Side-chain preferences of a nanobody modelled against a Rhizobium aldehyde-activating protein

The starting design is a 115-residue nanobody that sits across strands and loops of an aldehyde-activating protein from Rhizobium, touching it mainly through CDR2 and CDR3. All structures and effects described here come from computation, not from experiment.

Target sequence: MTRLATCCCGELSATTNGPPAMVALCNCRSCQRRTGSAFGVAVLFNSENVQCAGEAKGYTRAGDSGHDVTFNFCPGCGTTVYWMPDAYPGFTAVGLGCFEDPSGLEPETVVYGRLQHPWVKLQAG

Starting nanobody: QLQLVESGGGLVQAGGSMRLSCAASRNISKWLVGWHRQAPGKQRELVAKILKDFTYYADSVKGRFTISRDNTKNTVYLQMNSLKVEDTAVYYCAAFEISTQEYYWGQGTQVTVSS

Backbone model:
Amino acid sequence: MTRLATCCCGELSATTNGPPAMVALCNCRSCQRRTGSAFGVAVLFNSENVQCAGEAKGYTRAGDSGHDVTFNFCPGCGTTVYWMPDAYPGFTAVGLGCFEDPSGLEPETVVYGRLQHPWVKLQAG
Amino acid sequence: QLQLVESGGGLVQAGGSMRLSCAASRNISKWLVGWHRQAPGKQRELVAKILKDFTYYADSVKGRFTISRDNTKNTVYLQMNSLKVEDTAVYYCAAFEISTQEYYWGQGTQVTVSS
Repeated sequence: MTRLATCCCGELSATTNGPPAMVALCNCRSCQRRTGSAFGVAVLFNSENVQCAGEAKGYTRAGDSGHDVTFNFCPGCGTTVYWMPDAYPGFTAVGLGCFEDPSGLEPETVVYGRLQHPWVKLQAG
Repeated sequence: QLQLVESGGGLVQAGGSMRLSCAASRNISKWLVGWHRQAPGKQRELVAKILKDFTYYADSVKGRFTISRDNTKNTVYLQMNSLKVEDTAVYYCAAFEISTQEYYWGQGTQVTVSS
């Protein structure tokens, strides 16, 4: 199905078609800093199934494989909406919190679990 | 921890077909798995990847190569059709464990395409 993800002010958006390839909860420090939160949650799609609209500004850093990754954020409100992770060529990640309706997008993989804050409890089932 | 064993390489005439196999020593059904190749004097390049049922192909092989897998056998395949001399390379299987962000590589199998 089609899903809509937007930044806080609505000017930057990503429209996704079909099911995600993966939903990952990442505890790495970069994801924590990017979100200003205890972890980030990325919803991964084949890039051909993601259509982006609106003006984005990029923040580029070296990814885990040594290639650059650019995080696309709204210049008006600052929300990072999408990026192409360096480990997943041909895939686009969308921030879970940007989806209008995130139902069914539950994380199936926890990345860098050793960096999970001890006060975070993740429930199964 | 993970062993990857490639098989199926060899000599083939241009226009021919060949299927490579990568057998894993443990369950890789949730891993990102793929094939890379390295021609003499060139850098190793990505050929194809598969994550669950989602596939990615380099432009140079789209329409000619198909990646697939059989999770009951912990095996990933690369079906190579309409082979060209420029496909000559050592082909490496690679598996990426998403939770740890670590790569595991096979030893490679030679594919030689003769004109």

Residues are numbered sequentially along each chain, not by an antibody scheme. The target's A87–G90 loop is surrounded by the binder's L32, L46, K49, Y56 and F96. Binder residues L51, K52 and F54 cover the target's P19–M22 stretch and F91, while CDR3 extends to target V111 and Y112. Each variant is made from, and compared with, the best design so far, called the template.

The first variant, K52R, alters a CDR2 lysine that lies against target A21, hydrogen-bonds to its backbone and forms a salt bridge with E108. Predicted affinity decreases. The charge is conserved, but the model cannot place this variant reliably, so no contacts are available to explain the loss.

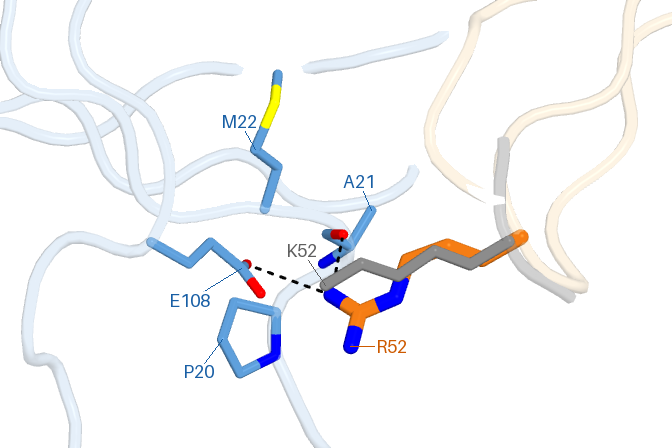
K52R near target P20, A21, M22 and E108, with the old side chain in gray, the new one in orange and target residues in blue. Throughout, dashed lines are the polar contacts of just the one model drawn; a bond that most other predictions lack is treated as absent in the text.

L32V shortens a CDR1 leucine that rests on target Y88. The variant is predicted to bind more weakly. Its placement is uncertain, though valine may simply be too short to reach the ring.

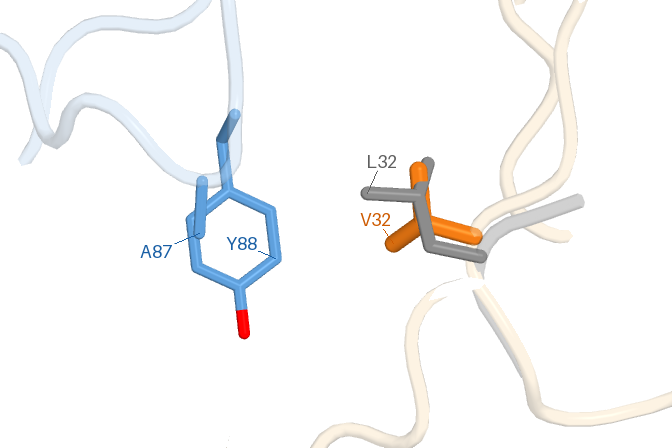
L32V beside target A87 and Y88.

L32W puts a much larger side chain at the same contact with target Y88. It also underperforms in silico, again without a dependable binding mode. Taken with valine, this suggests a site suited to something near leucine in size.

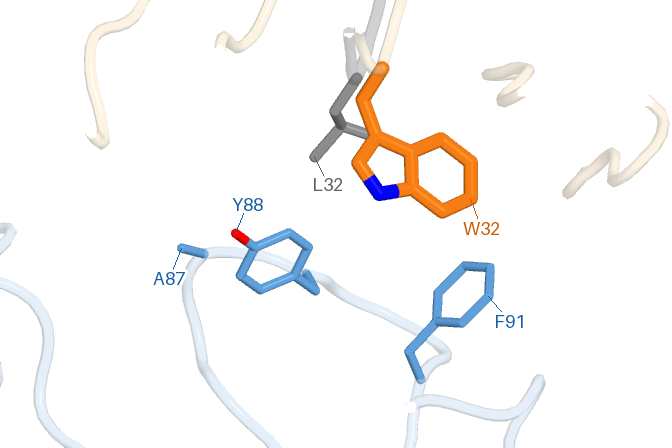
L32W with target A87, Y88 and F91.

L32M+K52R+Y56V+Q101E spans all three CDRs. In the template, L32 touches target Y88, K52 engages A21 and E108, Y56 lies on P89 and G90, and Q101 meets V111 and Y112. Predicted affinity rises, and this variant becomes the template. M32 stays on Y88, R52 retains the hydrogen bond and salt bridge, V56 contacts G90 and F91, and E101 adds a hydrogen bond to Y112. The new bond and the nonpolar contact with F91 may both help, but no single mutation can be credited.

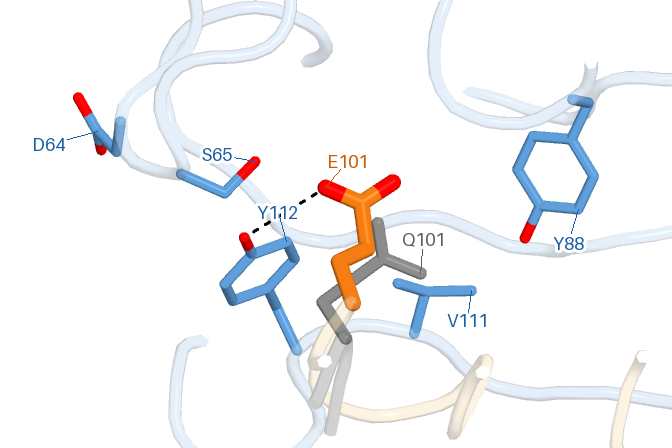
Q101E among target D64, S65, Y88, V111 and Y112.

L51W enlarges a CDR2 leucine that now sits against target A21 and F91. Predicted affinity falls sharply. No reliable complex emerges, plausibly because the indole ring cannot fit the space that leucine occupies.

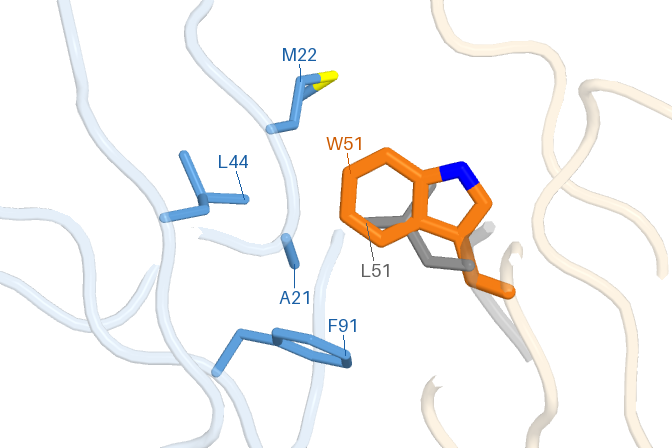
L51W with target A21, M22, L44 and F91.

K49I replaces a CDR2 lysine whose only contact in the template is with target P89. The mutation is predicted to boost binding greatly and is carried forward. I49 keeps P89 and also reaches F91. A branched hydrocarbon probably suits these two nonpolar rings better than a lysine with no acidic partner to offset its loss of water.

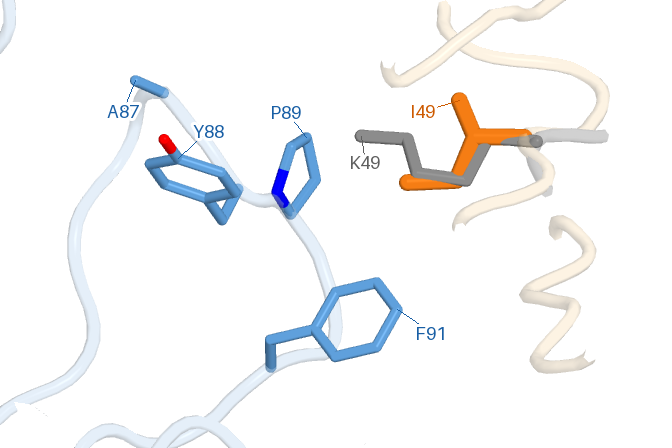
K49I beside target A87, Y88, P89 and F91.

R52K restores lysine where the binder's arginine bonds to the target's A21 backbone and pairs with E108. Predicted affinity is essentially unchanged, and the template keeps arginine. Lysine makes both interactions and also leans on A21. Its advantage in the starting design thus seems to depend on the surrounding residues.

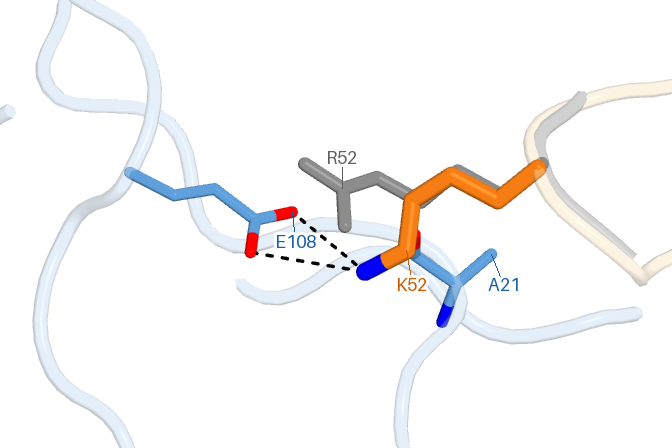
R52K with target A21 and E108.

In CDR3, Y103R changes a tyrosine that lies against target H67 and hydrogen-bonds to the backbone of A87. The variant performs on a par with the template in silico and is not adopted. R103 only grazes A87. Elsewhere, binder L51 trades A21 for Y88, and E101 comes near the similarly charged target D64. The tyrosine's contacts appear dispensable.

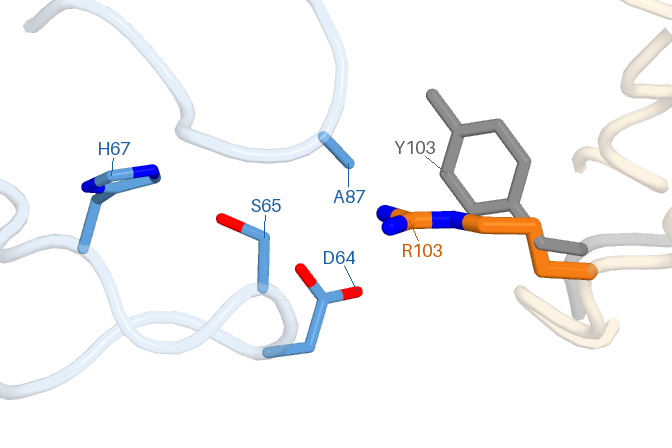
Y103R near target D64, S65, H67 and A87.

Y103L exchanges the same tyrosine, the partner of target H67 and A87, for an aliphatic residue. Predicted affinity holds steady, and Y103 stays. Leucine makes no lasting contact with the target, which again suggests that this position contributes little.

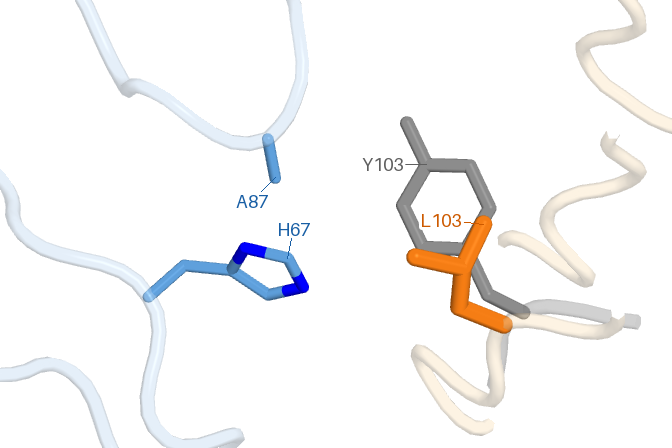
Y103L with target H67 and A87.

I98D puts an acid in place of a CDR3 isoleucine nestled among target M22, Y88 and T109. The variant is predicted to bind far more weakly and cannot be positioned with confidence. A likely cause is the cost of burying a carboxylate in largely nonpolar surroundings.

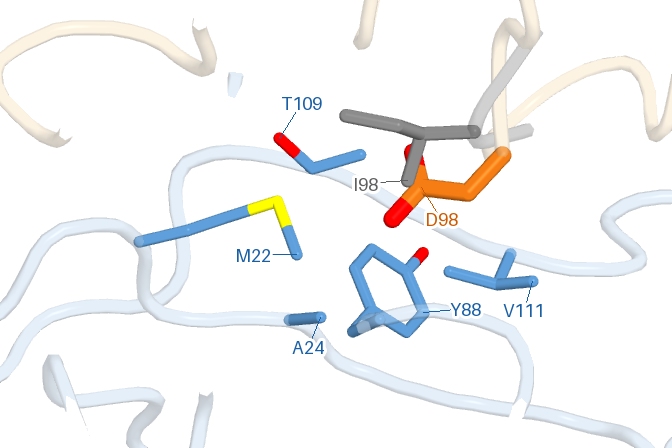
I98D, laid onto the earlier design's pose, with target M22, A24, Y88, T109 and V111.

I98Y presents an aromatic ring to the same target residues, M22, Y88 and T109. Predicted affinity again decreases steeply. Y98 touches Y88 and V111 but gives up M22 and T109, and binder E101 loses its contact with V111. The site seems to select for compact shape as well as nonpolar character.

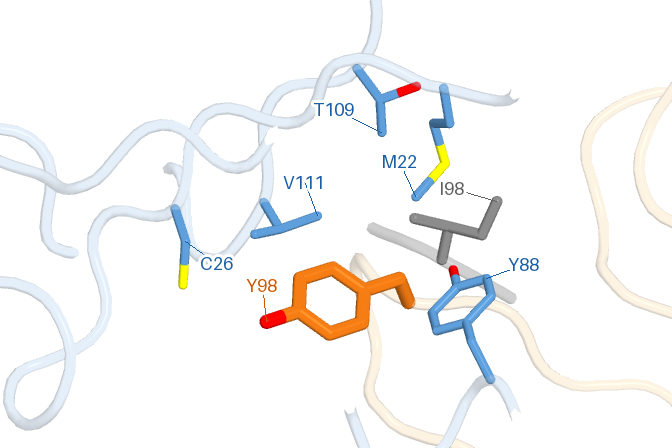
I98Y among target M22, C26, Y88, T109 and V111.

S99F alters the neighbouring serine, which shares a backbone-to-backbone hydrogen bond with target Y112. This is predicted to diminish binding greatly. F99 contacts M22, A24 and V111, but the backbone bond disappears. Binder I98 also loses T109, E101 loses V111 while meeting D64, and Y103 loses its bond to A87. Accommodating the ring apparently unsettles much of CDR3.

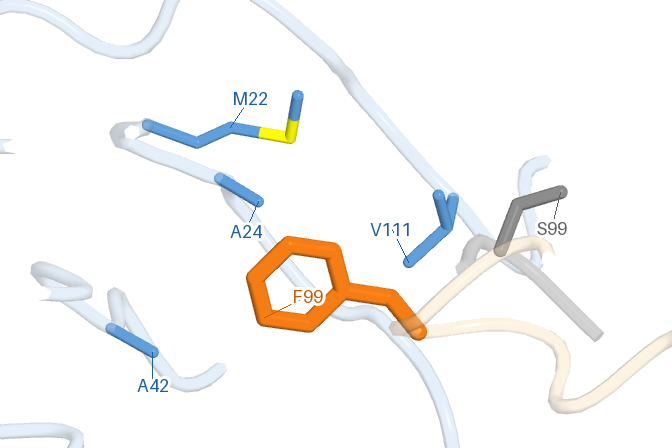
S99F, with the old binder laid onto the new pose, beside target M22, A24, A42 and V111.

V56E introduces a charge where the CDR2 valine touches target G90 and F91. Predicted affinity falls a long way. E56 ends up near target E48 and the binder shifts: I49 leaves P89, L51 leaves A21 and I98 leaves T109, although Y103 settles against A87. Repulsion between the acids, together with the lost nonpolar contact, is the probable cause.

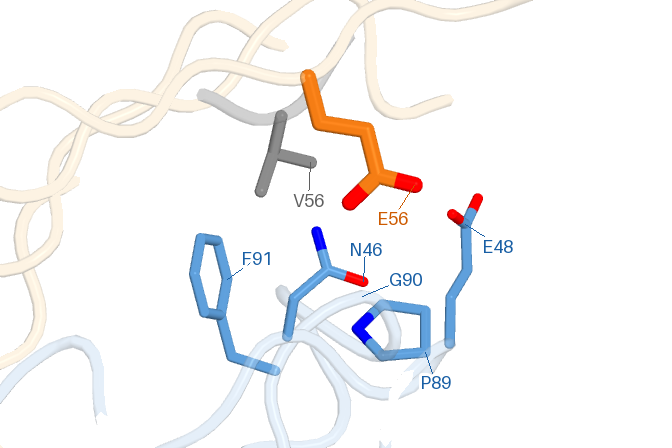
V56E with target N46, E48, P89, G90 and F91.

I49W enlarges the isoleucine that bridges target P89 and F91. The variant underperforms in silico by a wide margin. W49 retains only P89, and binder L51 loses A21 as Y103 gains packing against A87. The benefit of isoleucine therefore seems to involve fit as well as the removal of a charge.

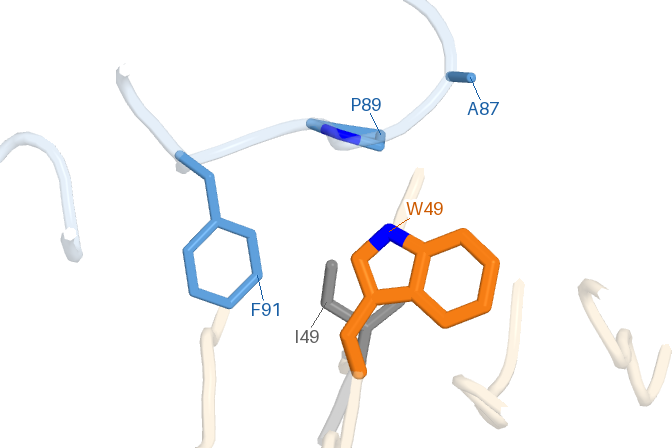
I49W beside target A87, P89 and F91.

R52F removes the arginine side chain that bonds to target A21 and E108. Predicted affinity stays about level, and the template is retained. F52 rests on M22 instead. Either the polar interactions are worth little here, or the new nonpolar contact makes up for them.

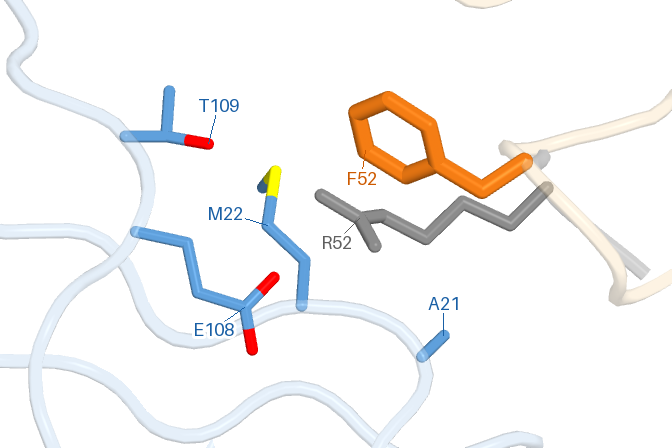
R52F near target A21, M22, E108 and T109.

Y103T places a small polar residue where tyrosine meets target H67 and A87. The variant is predicted to bind about as tightly as the template, which stays in place. Threonine has no persistent target contact and binder L51 loses A21, with no evident cost. This agrees with the tolerance shown for arginine and leucine.

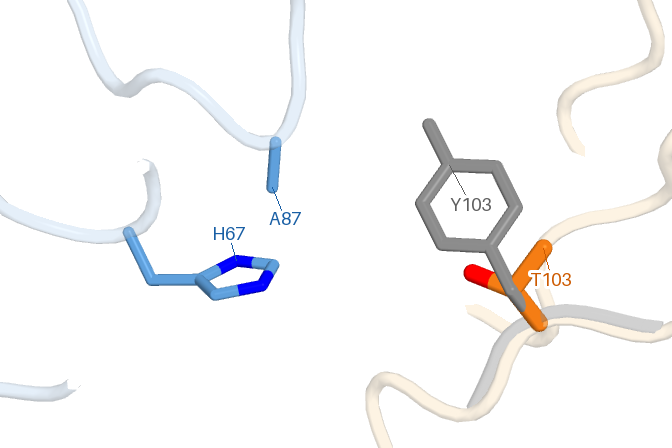
Y103T with target H67 and A87.

F54M substitutes a flexible chain for the CDR2 ring that covers target P19, P20, A21 and F91. Predicted affinity increases, making this the new template. M54 keeps A21 and F91 and exchanges the prolines for N46. Binder L51 gains M22 and Y88, although framework D59 now approaches the like charge of target E48. Methionine may let CDR2 settle more closely onto the nonpolar surface.

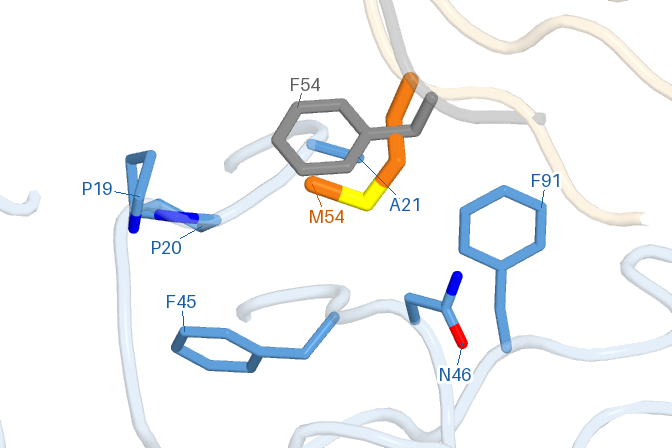
F54M among target P19, P20, A21, F45, N46 and F91.

M32F+F96Y+S99L+T100S changes CDR1 and CDR3 together. Beforehand, M32 touches target Y88, F96 lies on A87 and Y88, S99 bonds to the Y112 backbone, and T100 just brushes Y112. Predicted affinity decreases markedly. In a shifted pose, F32 reaches L44, Y88 and F91, Y96 keeps its partners, and S100 rests on Y112. L99 contacts A24, L25, C26 and V111 but lacks the backbone bond. Binder K30 gains M22 and T109, while I49 moves from P89 to Y88 and L51 loses Y88. The resemblance to S99F makes position 99 a suspect, though the other mutations may share the blame.

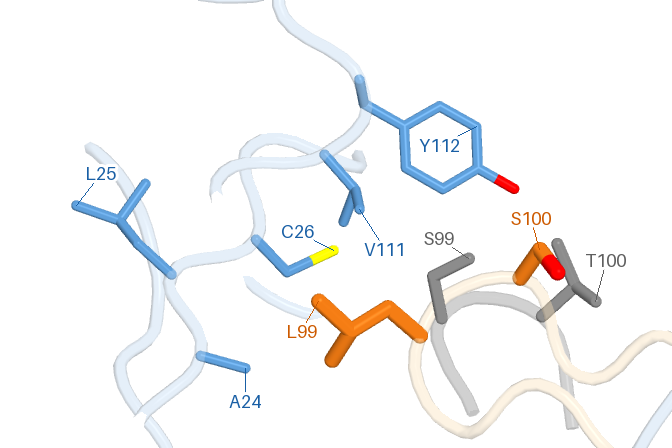
S99L+T100S, with the old binder laid onto the new pose, near target A24, L25, C26, V111 and Y112.

I49K+M54F+F96L+E101Q combines three reversions with a smaller residue at position 96. In the template, I49 contacts target P89 and F91, M54 meets A21, N46 and F91, F96 covers A87 and Y88, and E101 engages V111 and Y112. The variant is predicted to bind much more weakly. K49 loses F91, F54 returns to the prolines, L96 loses A87, and Q101 hydrogen-bonds to Y88 instead of Y112. Binder L51 also loses A21, M22 and Y88. Undoing two individually favorable mutations could account for the decline, so the effect of F96L remains unknown.

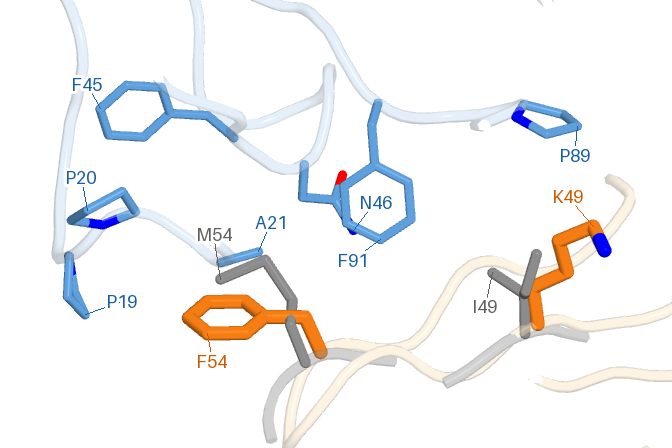
I49K+M54F with target P19, P20, A21, F45, N46, P89 and F91.

The best design overall is the template established by F54M, which differs from the start by L32M+K49I+K52R+F54M+Y56V+Q101E. It is predicted to bind far more tightly than the starting nanobody, and its interface is modelled with confidence. In this model, binder R52 hydrogen-bonds to target T109, and framework K62 forms a salt bridge with target E48, perhaps offsetting the nearby D59.

Final nanobody: QLQLVESGGGLVQAGGSMRLSCAASRNISKWMVGWHRQAPGKQRELVAIILRDMTVYADSVKGRFTISRDNTKNTVYLQMNSLKVEDTAVYYCAAFEISTEEYYWGQGTQVTVSS

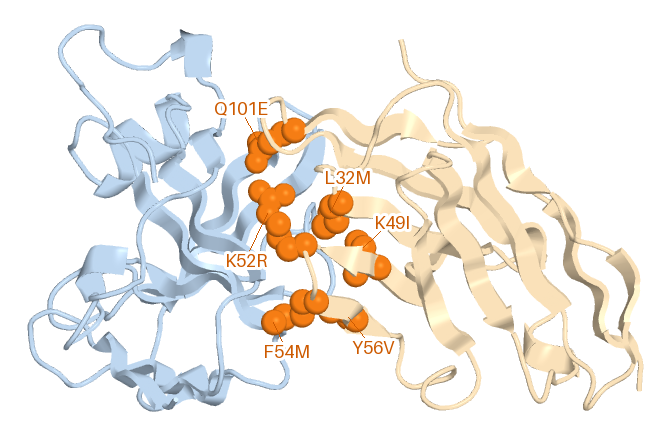
The final complex, with the target in pale blue, the binder in pale orange and side chains that differ from the start as orange spheres.

Against this target, the predictions favor moderately sized nonpolar side chains over the surface formed by A21, M22, Y88, P89 and F91. Binder positions 49, 51 and 98 appear to carry the interface, with isoleucine, leucine and isoleucine respectively, and methionine is preferred to phenylalanine at 54. Leucine or methionine at 32 and valine at 56 complete this surface, along with F96, whose role is not tested alone. In CDR3, the favored arrangement keeps serine at 99 with its backbone bond to target Y112. Glutamate at 101 bonds to the same residue, although its benefit is not isolated. In the later templates, positions 52 and 103 accept quite different side chains despite their polar contacts.

The predictions argue against tryptophan at binder positions 32, 49 and 51, valine at 32, tyrosine at 98 and bulky residues at 99. They likewise disfavor charge on the nonpolar surface, whether lysine at 49, aspartate at 98 or glutamate at 56 near target E48. Added contacts do not appear to pay when they displace neighbours that already fit.